A histidine on the target, the nitrogenase-stabilizing/protective protein NifW from Exiguobacterium, sits cradled by an asparagine and aromatic rings from the light chain of the starting antibody Fv. The structures and binding outcomes for this series of variants all come from computation, and none is measured.

Target: MDKSYFEGHEALIADVYRSFTRQFHALPTHRRTKRQLRNLAFSVIRQARPTYEERTVLYAYFAEFFRAVEEGQDEEIAFYKQIAQ

Starting design: VH: QVQLVESGGGVVRPGRSLRLSCAASGFTSSTATVNWVRQAPGKGLEWVAYIDVLFPSIYYRDSVKGRFTISRDDSKNTLYLQMNSLRTEDTAVYYCARRRNLWEYASSGEKLPEVWGLGTTVTVSS VL: DIVMTQSPLSLSVTPGEPASISCRSSQSLLNDEGEIFLDWYLQKPGHSPQLLIYLASNRASGVPDRFSGSGSGTEYTLKISRVEAEDVGVYYCMQYYGIPYTFGQGTKLEIK

Structure prediction before any mutation:
């Protein structure tokens, strides 16, 4: 993914990521699975009521973030977390 | 190689404080889950606390909640366990252990092993 | 808290013979996706614990294939098909289904 794809959307991503993290912490540890985290991301994006463009960016962000996590790509994980700060 | 080294153990009287360090090397992972586990002399393993670094969350066993606090220093790649109001029953070897989340690699990838430090000894006696 | 009960607490085995250690939980460790939140550890004399089996049945990297884990619900078993001298130590099961995470009491394995 071209790192510049998310430029200009950092505030949106940060808001949605914060909501995701808050709801993640409400899950019992046995529900913190790959499937449940993806479902949570879809739910949080929907709750933000994004425009079409905003939704496209948010889906791309979480898709790339989860791929990096699944593949153990530590430098990319750090990059995506920094975007969402 | 992934390595964890605990330090900061010692002998203290009840009611005093110690700060344990868990220094990580060989990785800069933001996906780590780190457990603190202790073992009293001649006894079994007892979970104390953990931190999930990816989606930061911290949990403690009830007997240490309010007395022990986990913190991080990212510049030193180190986690800390601040232990206040120590009691004789806190006497143990303290380990830190790195786990990955339940989020696993795709099917053919090599998995990072779970890594434990060598432990640091805390003795609380009058 | 979820109580983990191991049996036996001590086991003496002739080299080359099989060994079996059981672990019972006070409630199911299975989530609605079929994952089982139980790990097995070995602590060799004078060493820190090492992971043997994760998610009930998966061998950790570098663990010999003579170790296997099985079970579901509330009953779990660690099997060693042929015990070797380096297998001596204390074996622990640990649940991480819920906070607090809890260990079994340990099973000490010795060579006859």
């Amino acid at each position: 993914m071209d790192k510049s794809y998310f430029e200009g959307h950092e505030a949106l991503i940060a808001d949605v990521y914060r909501s995701f993290t808050r709801q993640f912490h409400a899950l019992p540890t046995h529900r913190r699975t790959k499937r449940q985290l993806r479902n949570l991301a879809f739910s949080v994006i929907r709750q933000a009521r994004p425009t079409y463009e905003e939704r496209t960016v948010l889906y791309a962000y979480f898709a790339e973030f989860f791929r990096a996590v699944e593949e153990g790509q530590d430098e990319e994980i750090a990059f995506y977390k920094q975007i969402a700060q | 190689q992934v390595q964890l080294v605990e330090s900061g153990g010692g002998v203290v009287r009840p009611g005093r404080s110690l700060r344990l360090s868990c220094a990580a090397s060989g990785f800069t992972s933001s996906t780590a889950t780190v457990n603190w586990v202790r073992q009293a002399p001649g006894k079994g393993l007892e979970w104390v606390a953990y931190i999930d670094v990816l989606f930061p969350s911290i949990y403690y066993r009830d007997s240490v909640k309010g007395r022990f606090t986990i913190s991080r220093d990212d510049s030193k790649n180190t986690l800390y366990l601040q232990m206040n109001s120590l009691r004789t029953e806190d006497t143990a070897v303290y380990y830190c252990a790195r786990r990955r989340n339940l989020w696993e690699y795709a099917s053919s990838g090599e998995k990072l092993p779970e890594v434990w430090g060598l432990g640091t000894t805390v003795t609380v006696s009058s | 808290d979820i109580v983990m009960t191991q049996s036996p607490l001590s086991l003496s085995v002739t080299p080359g013979e099989p060994a079996s250690i059981s672990c019972r939980s006070s409630q199911s460790l299975l989530n609605d996706e079929g994952e089982i939140f139980l790990d097995w550890y070995l602590q060799k004399p004078g060493h820190s614990p090492q992971l043997l089996i994760y998610l009930a049945s998966n061998r950790a990297s570098g663990v010999p294939d003579r170790f296997s884990g099985s079970g579901s619900g509330t009953e779990y078993t660690l099997k060693i098909s042929r015990v070797e001298a380096e297998d001596v130590g204390v074996y622990y099961c640990m649940q991480y289904y819920g906070i607090p995470y809890t260990f079994g009491q340990g099973t000490k394995l010795e060579i006859k």

Numbering is sequential along each chain. Binder residues are marked heavy or light, and unmarked residues are the target's. The cradled histidine is H30. Elsewhere, heavy F55 lies against Y17, F20, F24 and F65, and heavy W103 against K34, L37, V69 and E70. Each step edits the template, meaning the best design so far.

Step 1 pairs heavy F55I in CDR-H2 with heavy W103N in CDR-H3, and the binder likely ranks alongside the template, which stays. Isoleucine only grazes Y17 and T21, and asparagine holds no lasting contact. The pose shifts, letting heavy T28 and heavy T31 hydrogen-bond to D74, which may offset the lost aromatic packing.

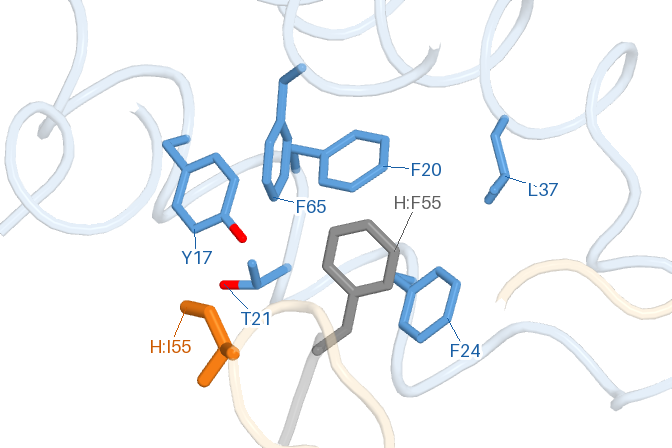
Heavy F55I is shown with the old side chain gray, the new one orange, and target residues including Y17, F20, F24 and F65 blue. Here and below, any dashes link polar atoms that lie close in one sampled model; only those that persist from model to model count as bonds in the text.

Step 2, heavy E104A in CDR-H3, computes as positive for binding and is carried forward. Neither side chain steadily touches the target, and some contacts with E70 and T29 disappear, so contacts do not explain the gain. Removing a negative charge near E70 may help.

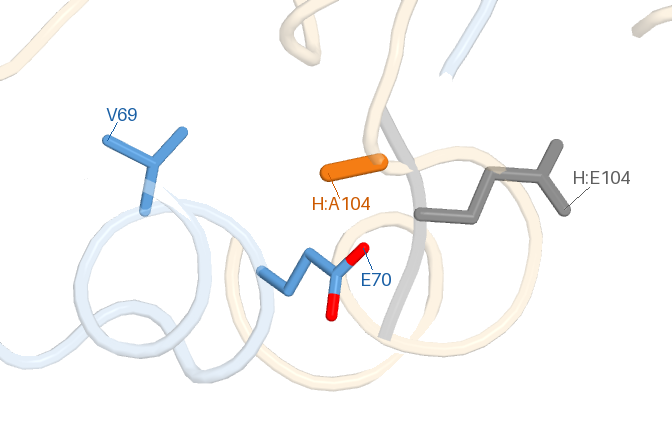
Heavy E104A is shown with V69 and E70.

The heavy W103Y mutant of step 3 should bind more avidly than the template by prediction, and replaces it. Tryptophan here rests on T33, K34, L37 and V69. Tyrosine keeps T33 and L37 and trades the others for F24 and R32, suggesting that the smaller ring settles better toward F24.

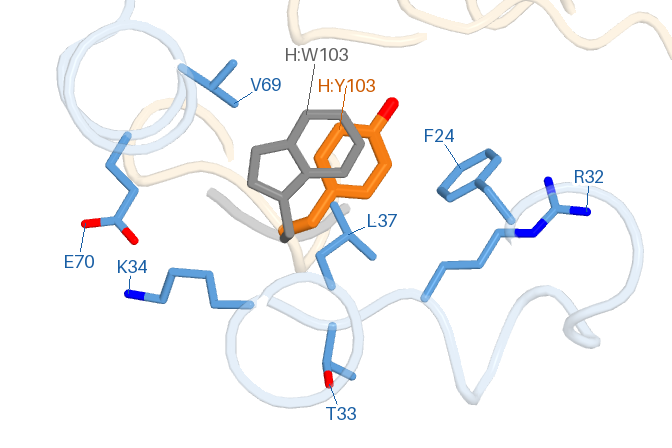
Heavy W103Y is shown among F24, R32, T33, K34, L37 and V69.

With light Y97S in CDR-L3, step 4 likely ranks far below the template. Serine keeps the backbone hydrogen bond to H30 but loses tyrosine's packing and side-chain bond, and light N31 loses its bond to the H30 backbone. A short hydroxyl side chain apparently cannot stand in for the ring.

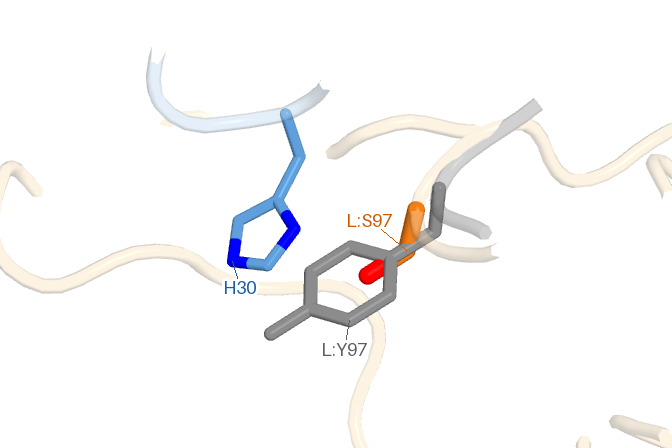
Light Y97S is shown beside H30.

Step 5 combines heavy S29T in CDR-H1 with heavy S57T in CDR-H2, and the computed outcome is strongly negative. The first edit removes only glancing contacts with G72 and D74. The second exchanges a hydrogen bond to R32 for bonding and packing with H25, while heavy Y103 also leaves R32. Loosening the hold on this arginine is a plausible cost, though neither edit is isolated.

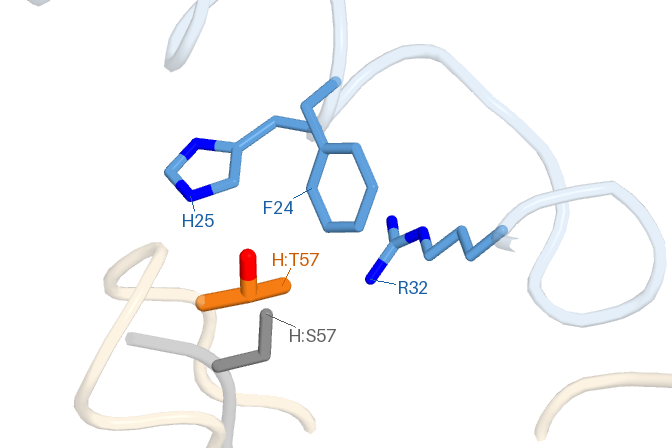
Heavy S57T is shown with F24, H25 and R32.

The heavy F55Y mutant of step 6 is expected to bind less avidly than the template. Phenylalanine nestles among Y17, F20, F24, L37 and F65, with its backbone bonded to H25, whereas tyrosine keeps no stable contact. Neighboring heavy L54 also loses V69 and K81. The added hydroxyl is probably costly to bury in this hydrophobic patch.

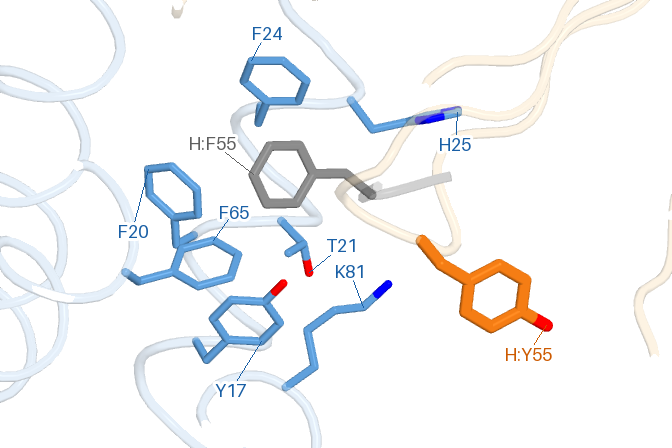
Heavy F55Y is shown with Y17, F20, F24, H25 and F65.

With heavy Y103R and light Y97M, step 7 likely ranks far below the template. The edits remove the ring lying against F24, R32, T33 and L37 and the ring holding H30. The variant cannot be placed reliably, so its contacts are unknown, and charge repulsion from R32 is only a conjecture.

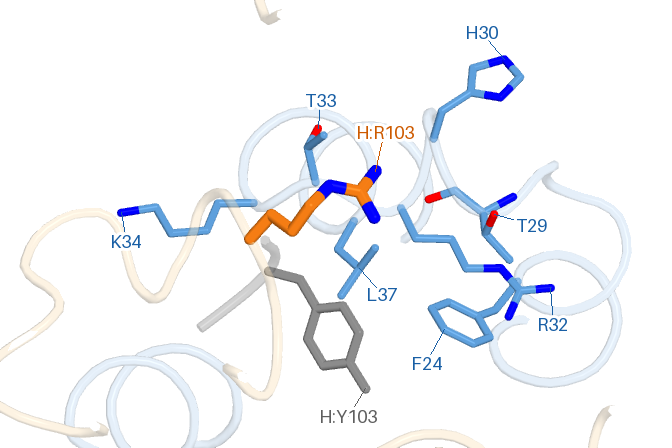
Heavy Y103R is laid onto the earlier design's pose near F24, R32, T33 and L37.

Step 8, heavy K111N in CDR-H3, computes as flat for binding and is not kept. Lysine merely brushes E70, and asparagine has no steady partner, as fits a peripheral position. Contacts gained with D74, I77 and V69 and lost with Y17 bring no clear net change.

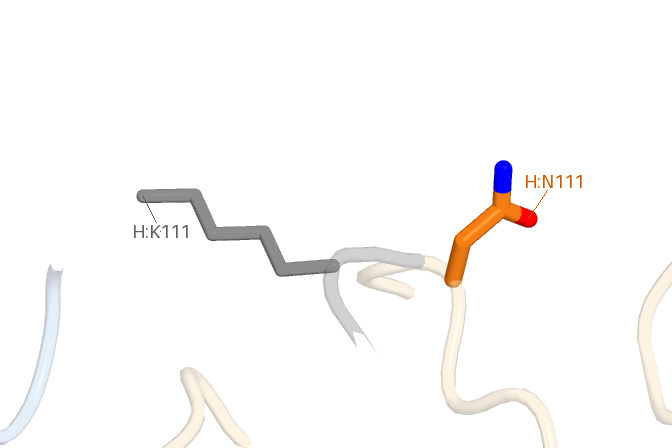
Heavy K111N is shown with the old binder laid onto the new pose and no target residue near enough to draw.

The step 9 mutant, light E33S with light F37Y in CDR-L1, is predicted to bind far less avidly than the template. Glutamate hydrogen-bonds to T33 and lies against T33 and R35, while serine scarcely reaches T33. The new tyrosine keeps H30 and adds T29. Losing an acid beside positively charged R35 may be the cost, but the edits cannot be separated.

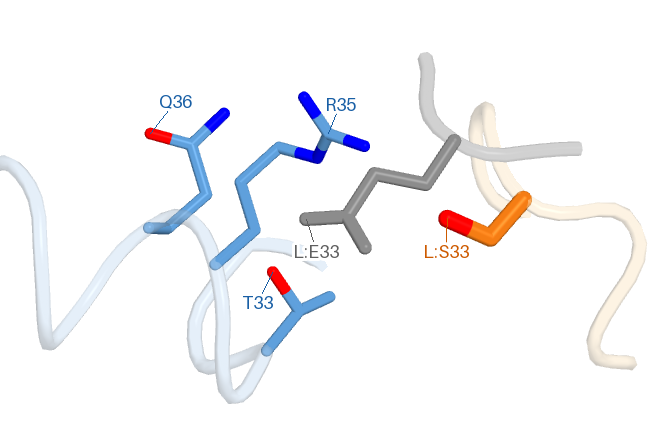
Light E33S is shown with T33, R35 and Q36.

With heavy F55G, step 10 likely ranks below the template. Glycine offers the aromatic patch no side chain, the backbone bond to H25 goes, and the pose shifts. Bonds to D74 like those of step 1 appear, so such bonds evidently do not always make up for the missing ring.

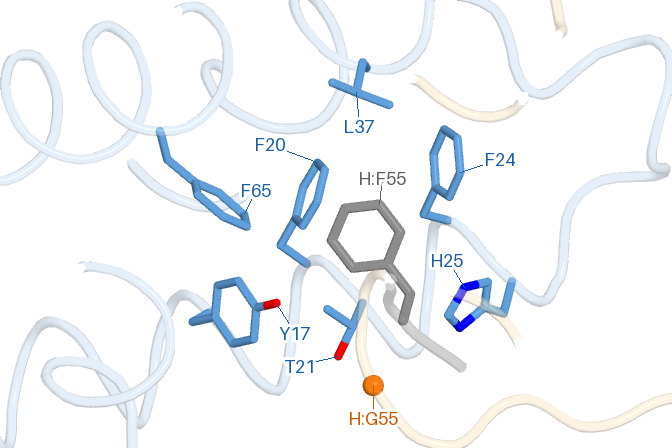
Heavy F55G is shown with Y17, F20, F24, L37 and F65.

Step 11 joins heavy V53I and heavy P56G in CDR-H2; the computed outcome is positive, and both enter the template. Isoleucine loses valine's faint touch on K81, and glycine only skims H25, to which proline's backbone was bonded. The gains lie nearby, as heavy Y50 meets T29, heavy D52 meets F24 and heavy L54 meets F65, though heavy F55 leaves Y17. The pair may let the loop reseat, and neither edit can be credited alone.

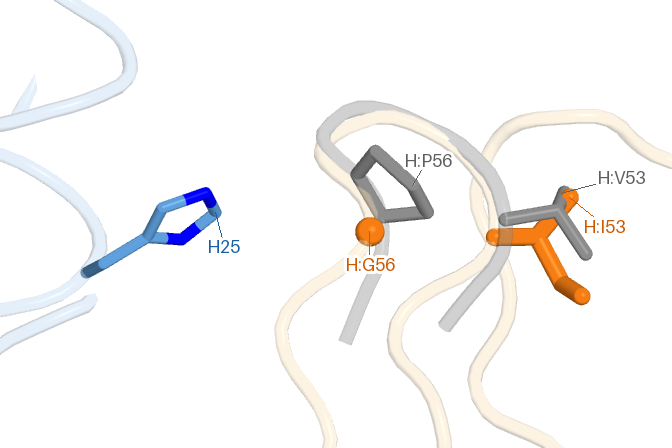
Heavy P56G and heavy V53I are shown with H25.

The heavy Y103W mutant of step 12 is expected to bind far less avidly than the template. Tryptophan retains R32, T33, L37 and V69 but loses F24, and CDR-H2 gives up contacts with T29, V69 and R32. As step 3 suggests, the larger ring seems to fit poorly here.

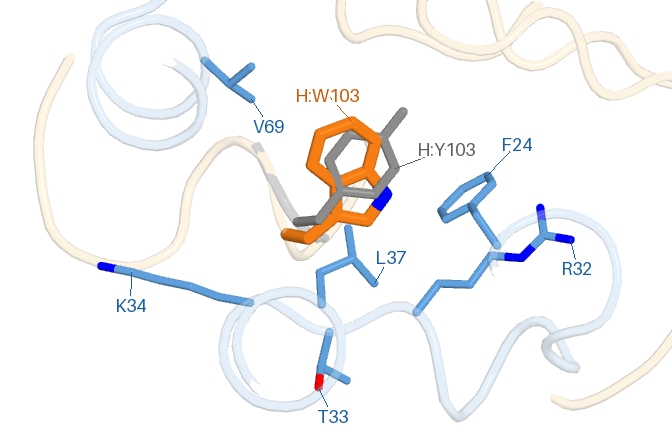
Heavy Y103W is shown among F24, R32, T33, L37 and V69.

With heavy L102I in CDR-H3 and light Y96N in CDR-L3, step 13 likely ranks level with the template, which stays. Isoleucine rests on T33 where leucine grazes R32 and K34, and the light-chain position only skims T29 before and after. Both appear to lie at the rim of the interface.

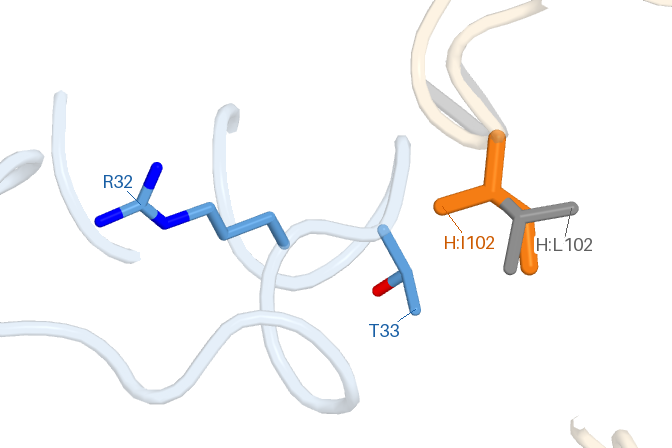
Heavy L102I is shown with R32 and T33.

Step 14, heavy Y103V, computes as negative for binding. Valine keeps F24, T33 and L37 but not R32 or V69, and the CDR-H2 packing gained in step 11 disappears. It seems too short to span the site. The penalty is milder than tryptophan's, consistent with the F24 contact mattering.

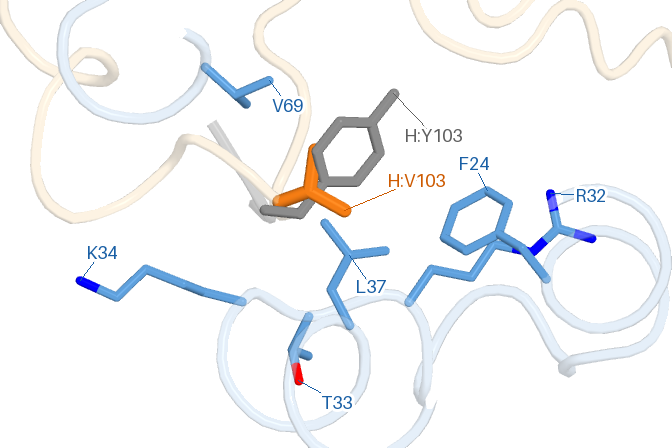
Heavy Y103V is shown among F24, R32, T33, L37 and V69.

The heavy A106S mutant of step 15 is predicted to bind much as the template does, and is not kept. Alanine at this CDR-H3 position brushes K34, and serine adds only a faint touch on E70, so its hydroxyl seems to find no firm partner.

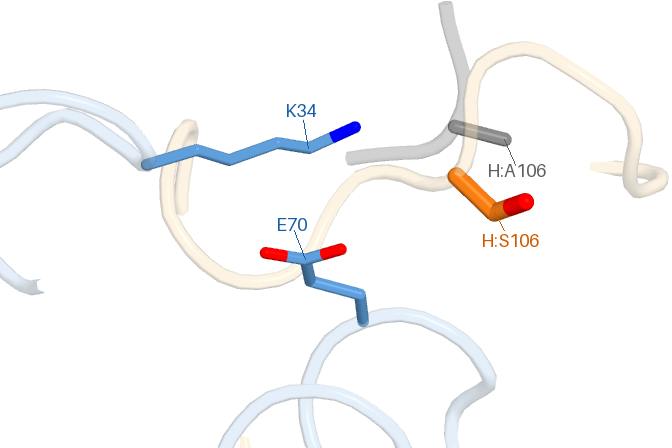
Heavy A106S is shown with K34 and E70.

With heavy Y103W and heavy Y105L in CDR-H3, step 16 likely ranks far below the template. Tryptophan gains F66 and a backbone bond with R32 but again misses F24, and heavy S57 again releases R32. Leucine loses the backbone bond that heavy Y105 makes to K34. Since tryptophan alone is very costly in step 12, leucine's share is unclear.

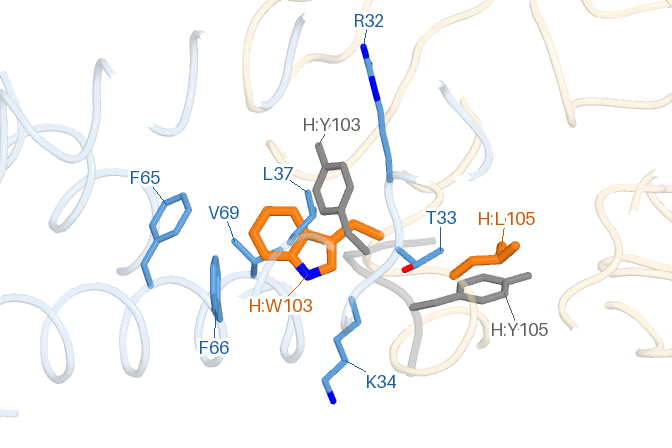
Heavy Y103W and heavy Y105L are shown with R32, T33, K34, L37, F66 and V69.

The best design overall is the template from step 11, carrying heavy V53I, heavy P56G, heavy W103Y and heavy E104A. It is predicted to bind far better than the start, with a confidently modelled interface.

Final design: VH: QVQLVESGGGVVRPGRSLRLSCAASGFTSSTATVNWVRQAPGKGLEWVAYIDILFGSIYYRDSVKGRFTISRDDSKNTLYLQMNSLRTEDTAVYYCARRRNLYAYASSGEKLPEVWGLGTTVTVSS VL: DIVMTQSPLSLSVTPGEPASISCRSSQSLLNDEGEIFLDWYLQKPGHSPQLLIYLASNRASGVPDRFSGSGSGTEYTLKISRVEAEDVGVYYCMQYYGIPYTFGQGTKLEIK

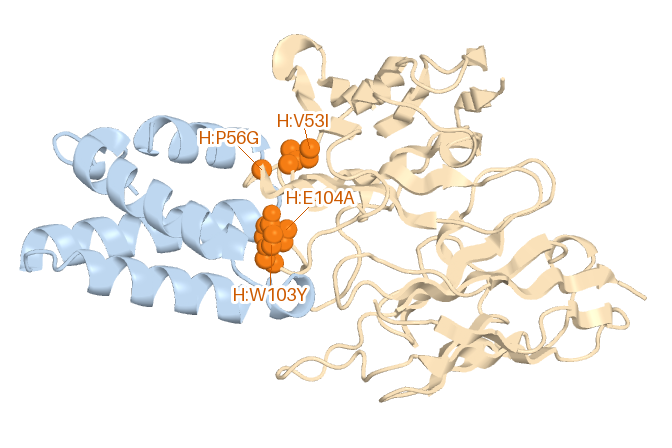
The whole final complex is shown with the target pale blue, the binder pale orange and side chains that differ from the start as orange spheres.

The predictions favor a binder built around well-fitted aromatic rings. Tyrosine at heavy 103 spans F24, R32, T33, L37 and V69, outranking both larger tryptophan and smaller valine. Tyrosine at light 97 packs against and hydrogen-bonds to H30. Phenylalanine at heavy 55 meets F20, F24 and F65 and is preferred to tyrosine or glycine, although isoleucine is tolerated in an earlier paired edit with a shifted pose.

On the weaker evidence of paired edits, the predictions also favor serine at heavy 57 for R32, glutamate at light 33 for T33 and R35, and isoleucine at heavy 53 together with glycine at heavy 56. Alanine is preferred to glutamate at heavy 104 despite making no steady contact, while the edits tried at heavy 102, heavy 106, heavy 111 and light 96 change little. The changes to avoid are those that resize the central rings, bring a hydroxyl into the phenylalanine patch, or loosen the hold on H30 and R32.